Student: What surface does the binder cover on this target, a bromodomain-containing protein from Soboliphyme baturini?

Tutor: It lies across loops and helices that carry tyrosines, aliphatic side chains, asparagines and a few charges. The structures are models, so every effect on binding is a prediction rather than a measurement.

Student: Here is the target: MVVRPRTEFLLNVVDSLAKKDDLNVFAQPVLEQEVPGYHRIIKKPIDLAAMREKILNFECRSLVSLEQDFMLMISNCLKFNRKNPYYYKYGLRMKEEVGLFC

And here is the starting 83-residue minibinder: NSNSASGLAAKKAFEKLLEDLKKIEKSGTADEKAAIKKILEIVKKQAAKKELMEAIKEEMKKSSVSARVRRILLDMLSALEVM

Computed backbone of the complex, before any changes:
Amino acid sequence: MVVRPRTEFLLNVVDSLAKKDDLNVFAQPVLEQEVPGYHRIIKKPIDLAAMREKILNFECRSLVSLEQDFMLMISNCLKFNRKNPYYYKYGLRMKEEVGLFC
Amino acid sequence: NSNSASGLAAKKAFEKLLEDLKKIEKSGTADEKAAIKKILEIVKKQAAKKELMEAIKEEMKKSSVSARVRRILLDMLSALEVM
Repeated sequence: MVVRPRTEFLLNVVDSLAKKDDLNVFAQPVLEQEVPGYHRIIKKPIDLAAMREKILNFECRSLVSLEQDFMLMISNCLKFNRKNPYYYKYGLRMKEEVGLFC
Repeated sequence: NSNSASGLAAKKAFEKLLEDLKKIEKSGTADEKAAIKKILEIVKKQAAKKELMEAIKEEMKKSSVSARVRRILLDMLSALEVM
């Protein structure tokens, strides 16, 4: 039985979601120096670059695990930006995009 | 509504964000200076709200935009939406 390479599949899923993140809001980690107070509020930060690293390092090996990271990423955005309607709406759109892969 | 209390507060926030961009333009990287100069030129032309928002979004699509400039541009989009 031949199984498609799992690493390539998972990276393709991340890349597809990254295309939907057209303003690059989730592309890289949030730096405390650039957004003071972020890490006080967000205890489990995650971004698309970190997801790629987890796949390449075999720390993320399933679509279920990847979906959990996507949902964490979106939840962090909604939590941190709950009083900013533009950011919150952007996060909700990205949540809908994750739903299309799950 | 640009003349409501929330619209006036958003205008003040937008003007503060412009000042923050001008500070980075003086001390930032070449990539930061280029992105900021483009935004400030569009503001100086008194472009319509939608035209300004589209220009900001176009700059944010570039990978050369630093995280601190990206955050300011996102805050500017938030203010413009209310104005």

The first step is R71M+L77Q. In the binder's fourth helix, R71 rests on target V35 and Y87 and hydrogen-bonds to target N81 and Y87, while L77 leans on target Y86. What happens?

Tutor: The pair is computed to be strongly unfavorable, with no reliable bound arrangement. Methionine lacks arginine's hydrogen-bond donors and glutamine makes a nonpolar contact polar, so either could be responsible.

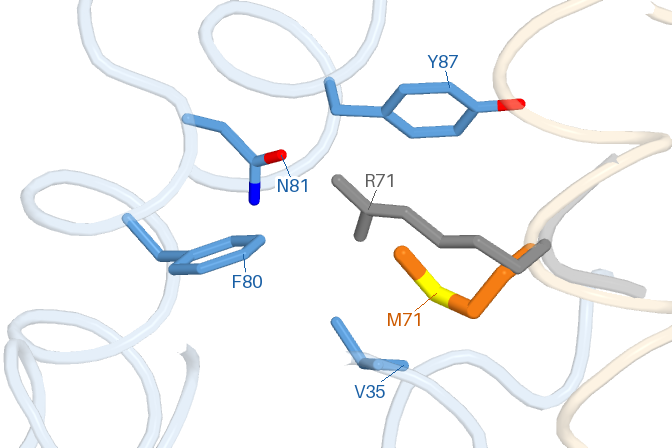
R71M near target V35, F80, N81 and Y87, with the old side chain gray, the new one orange and target residues blue. The close-ups each come from a single predicted structure, whose polar contacts are dashed; the discussion ignores those that don't recur across predictions.

Student: What about L77E+S78P? L77 touches target Y86, and S78 hydrogen-bonds to target N84.

Tutor: The predicted effect is large and negative, and the binder's placement becomes uncertain. Proline removes the hydroxyl and may distort the helix, while glutamate puts a charge where leucine met a ring.

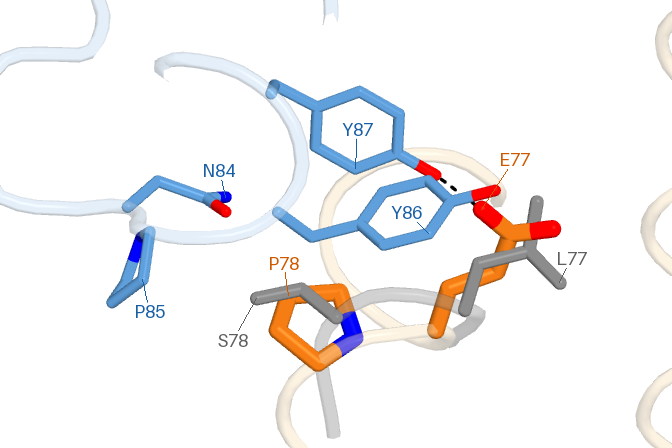
S78P and L77E near target N84, P85, Y86 and Y87.

Student: Next is D75S, in the same helix. The aspartate hydrogen-bonds to target Y87.

Tutor: This is computed to be favorable and becomes the incumbent, the best design so far. S75 bonds to target N84 instead. Binder K57 and S78 gain hydrogen bonds to target Y86, and R70 meets target V25, although M60 loses its backbone bond to target N24. A smaller, neutral residue probably lets the helix settle better.

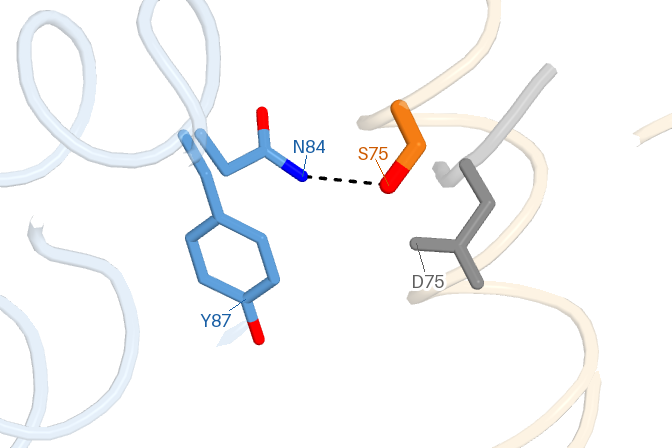
D75S near target N84 and Y87.

Student: And K61R+A67G+E81R? K61, in the third helix, bonds through its backbone to target N24. A67 sits against target E34 with a backbone bond, and binder E81 touches target Y86 and forms a salt bridge with target K89.

Tutor: The predicted effect is negative. R61 keeps its bond, but G67 only grazes target E34, and R81 brings positive charge close to target K89. Repulsion and lost contact are both plausible causes.

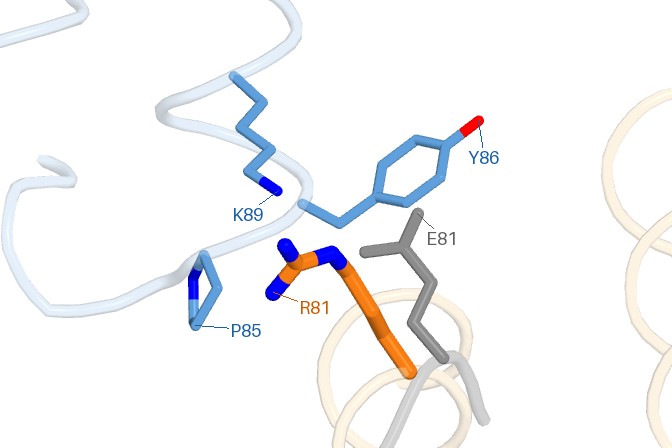
E81R near target P85, Y86 and K89.

Student: How does A67S+R71F fare? A67 contacts target E34. R71 now lies against target V35, F80 and Y87 and bonds to target N81.

Tutor: It is computed to be unfavorable. S67 adds a hydrogen bond to target E34, and F71 retains the packing but cannot bond to target N81. That suggests arginine's polar tip matters, though neither replacement is isolated.

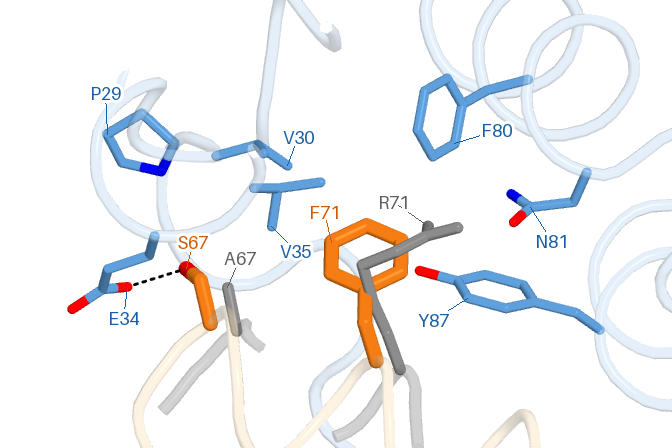
R71F and A67S near target E34, V35, F80, N81 and Y87.

Student: Consider M60T+K61Y+E81Y. M60 touches target L23, K61 has its backbone bond to target N24, and E81 contacts target Y86 and K89.

Tutor: The predicted effect is strongly negative, leaving no dependable model of the complex. Threonine may be too short for target L23, and tyrosine cannot form a salt bridge with target K89.

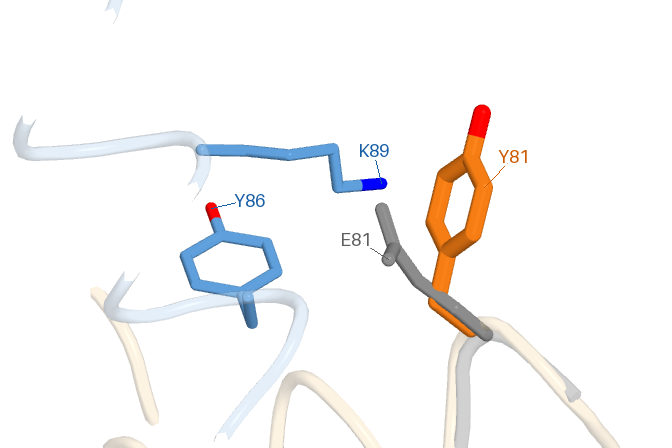
E81Y laid onto the earlier design's pose, near target Y86 and K89.

Student: What about M60L+A67S+L74F? M60 rests on target L23, A67 on target E34, and L74 on target Y86 and Y87.

Tutor: Together they are computed to be strongly favorable, and all are carried forward. F74 reaches target L23, V25 and Y90 as well as Y86 and Y87. L60 keeps the L23 contact and restores the backbone bond to target N24, while S67 adds a bond to target E34. The larger ring probably fills a hydrophobic hollow, but the gain belongs to the combination.

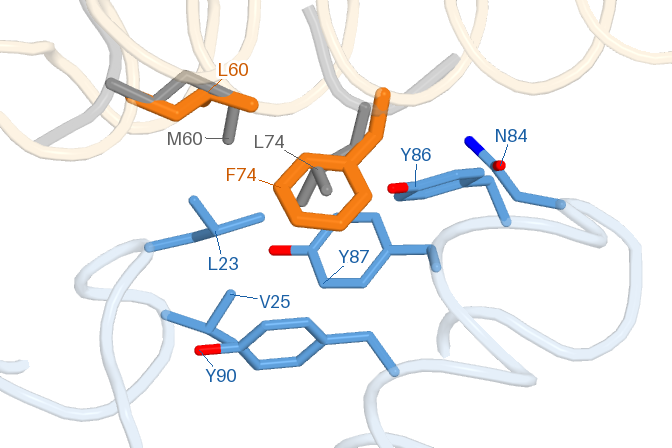
L74F and M60L near target L23, V25, Y86, Y87 and Y90.

Student: Next comes K62E+R70E+S78T. K62 only brushes target N24. R70 bonds to the target backbone at L23 and N24 and lies against N24 and V25. S78 bonds to target N84 and the Y86 backbone.

Tutor: A large negative effect is predicted, with no clear docking position. Glutamate cannot donate hydrogen bonds to backbone carbonyls as arginine can, and threonine's methyl may crowd the site at 78.

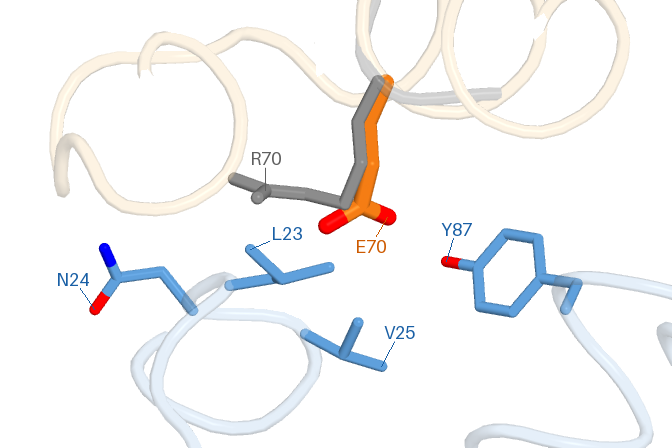
R70E laid onto the earlier design's pose, near target L23, N24, V25 and Y87.

Student: And R70Y alone, replacing that same contact with the target's L23–V25 loop?

Tutor: It is computed to be highly unfavorable, and the binder has no convincing placement. Here one position accounts for the loss. A rigid ring probably cannot meet the loop backbone as a flexible, positively charged chain does.

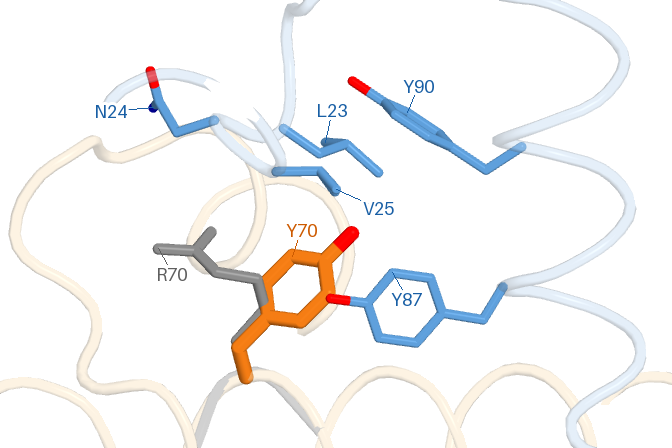
R70Y laid onto the earlier design's pose, near target L23, N24, V25, Y87 and Y90.

Student: What of R68K+R70K? R68 skims target E34 and V35, and R70 holds that loop.

Tutor: The predicted effect is neutral, so the incumbent stays. K70 keeps its contacts with target N24 but loses L23 and V25. Meanwhile binder K68 and S66 settle against target E34, and S63 against target N24, which may compensate.

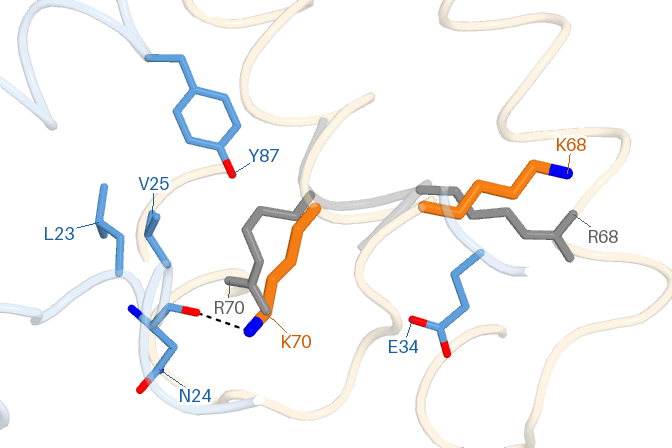
R70K and R68K near target L23, N24, V25 and E34.

Student: Then S66A+R70K? S66, in the loop before the binder's fourth helix, hardly touches target E34, and R70 is as before.

Tutor: This pairing is computed to be strongly unfavorable. A66 remains marginal. K70 bonds to the target backbone at L23 and N24 but loses the packing on N24 and V25, and binder L60 loses its bond to target N24. Since lysine was tolerated in the previous step, its partner replacement seems to matter. Serine might stabilize the start of the helix, but the contacts do not settle this.

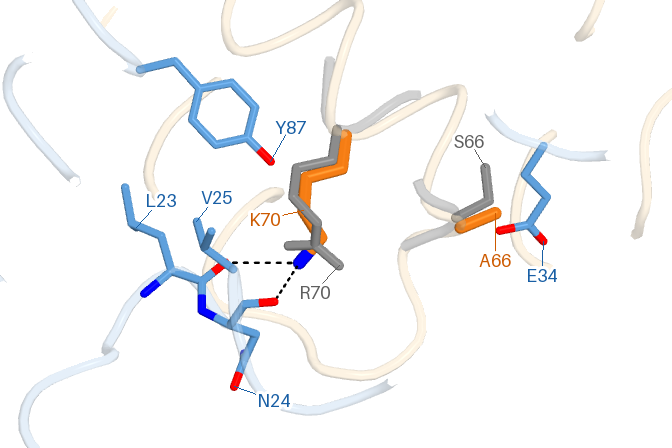
R70K and S66A near target L23, N24, V25 and E34.

Student: How about S67R+L77V+S78M? S67 bonds to and rests on target E34, L77 touches target Y86, and S78 bonds to target N84 and Y86.

Tutor: The predicted effect is heavily negative, and no trustworthy complex emerges. Arginine and methionine may be too bulky for these serine sites, and valine is shorter than leucine and less suited to a helix.

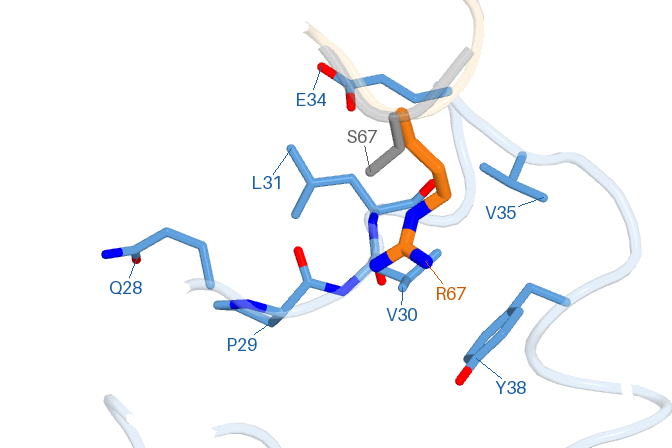
S67R laid onto the earlier design's pose, near target V30, L31, E34 and V35.

Student: And R68Q+L77D? R68 has only glancing contact with target E34 and V35, while L77 lies on target Y86.

Tutor: They are computed to be very unfavorable, with the binding position unresolved. Aspartate seems a poor partner for the tyrosine ring, though losing a positive charge near target E34 could also contribute.

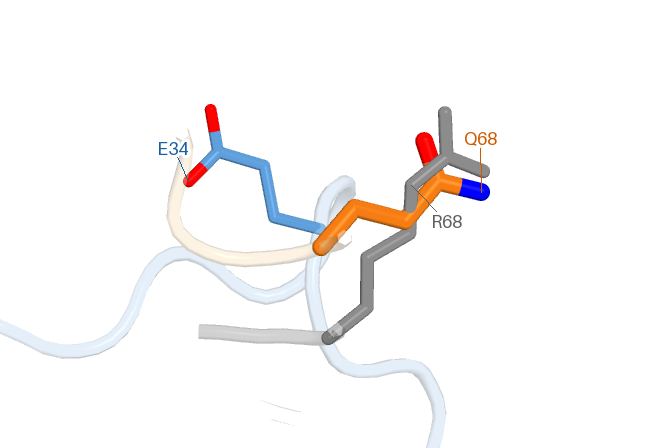
R68Q near target E34.

Student: What does S6A do? S6, in the binder's first helix, has no persistent target contact.

Tutor: The predicted effect is essentially nil, and the incumbent stands. Alanine makes no lasting contact either, which fits a position away from the interface.

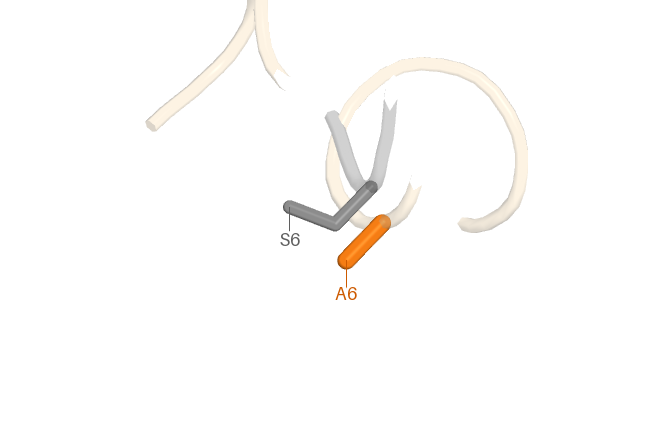
S6A, with no target residue close enough to be drawn.

Student: Take L60R+S75E. L60 touches target L23 and bonds through its backbone to target N24, and S75 bonds to target N84.

Tutor: The result is computed to be strongly unfavorable, without a credible bound structure. Arginine brings charge to a nonpolar contact. Glutamate returns an acid to position 75, where serine was predicted to beat aspartate. Either may hurt.

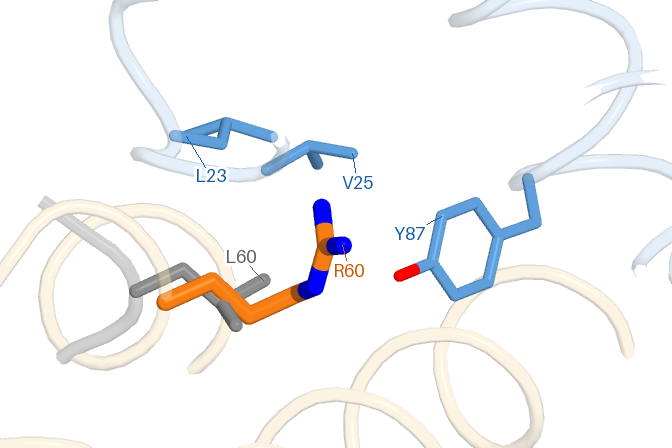
L60R laid onto the earlier design's pose, near target L23, V25 and Y87.

Student: What about K62Q+S78A? K62 grazes target N24, and S78 bonds to target N84 and the Y86 backbone.

Tutor: The predicted effect is negative and large. Q62 still only grazes the target, while A78 loses the hydrogen bonds and touches target P85 instead. Binder E32 also comes near the like-charged target E34. The missing hydroxyl is the likeliest cause, although it is not isolated.

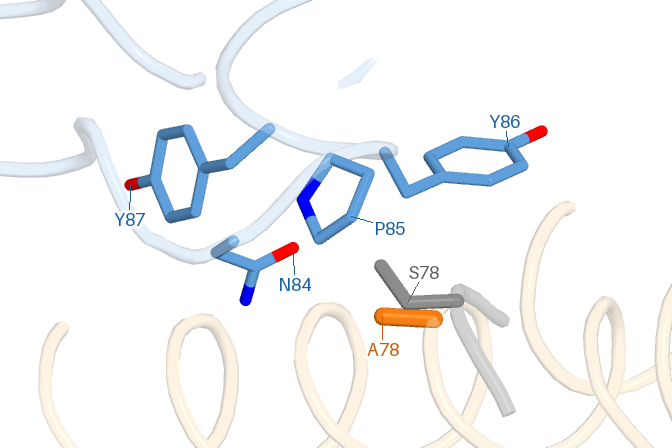
S78A near target N84, P85, Y86 and Y87.

Student: And E59F+S67A? E59, in the third helix, has no stable target contact. S67 rests on target E34, bonding through both backbone and side chain.

Tutor: This is computed to be favorable and becomes the incumbent. F59 makes no steady contact either, and A67 keeps the packing and backbone bond. Binder K61 gains contact with target D22, while K57 loses its bond to target Y86 and R70 its bond to target L23. The serine hydroxyl at 67 appears dispensable, but these contacts do not readily explain the gain.

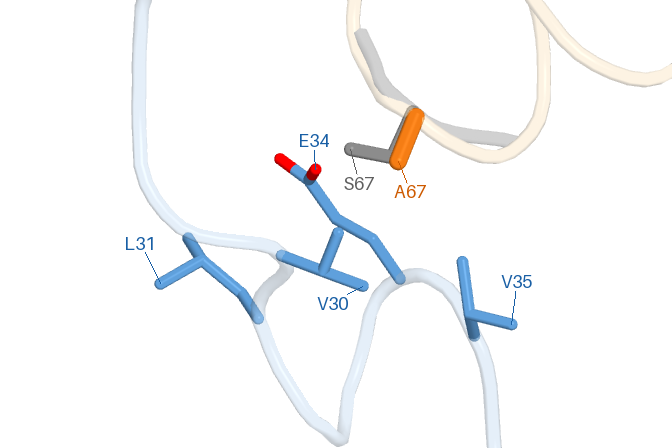
S67A near target V30, L31, E34 and V35.

Student: How does L60Y+F74L fare? L60 contacts target L23 and N24, and F74 lies among target L23, V25, Y86, Y87 and Y90.

Tutor: The predicted effect is strongly negative, and the binder's position is no longer well defined. Leucine probably fills less of the hollow. Still, earlier designs docked with L74, so crowding by Y60 may contribute.

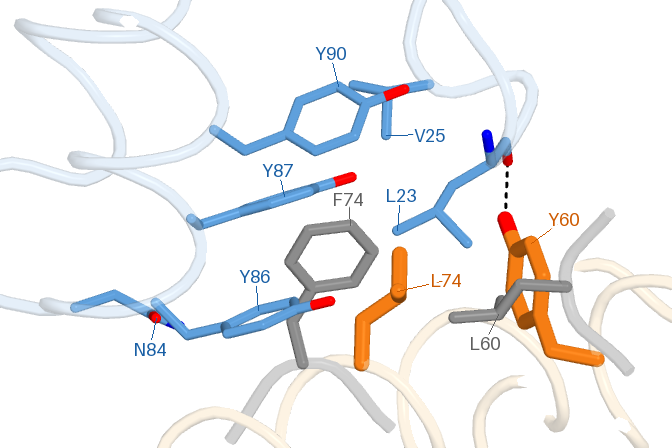
F74L and L60Y near target L23, V25, Y86, Y87 and Y90.

Student: Which design comes out best overall?

Tutor: The one carrying E59F+M60L+L74F+D75S. It is computed to be far more favorable than the start, and its interface is modeled with confidence.

Its sequence is: NSNSASGLAAKKAFEKLLEDLKKIEKSGTADEKAAIKKILEIVKKQAAKKELMEAIKEFLKKSSVSARVRRILFSMLSALEVM

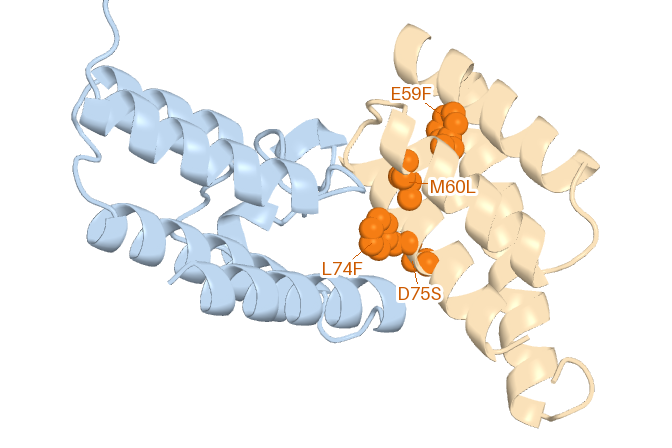
The whole final complex, with the target pale blue, the binder pale orange and side chains that differ from the start as orange spheres.

Student: So what does this target want from a binder?

Tutor: The predictions favor a hydrophobic center: phenylalanine at binder position 74 among target L23, V25 and the tyrosines, with leucines at 60 and 77 against target L23 and Y86. Around it they favor serines at 75 and 78 bonding to target N84, arginine at 70 for the backbone of target N24, and arginine at 71 for target N81. At the edges, small A67 fits against target E34, while binder K61 and E81 form salt bridges with target D22 and K89.

The predictions argue against an aromatic ring at 70 and aspartate at 75. More tentatively, because those replacements came in groups, they discourage polar or charged residues at 60 and 77, bulk at 67, loss of serine at 78, and positive charge facing target K89.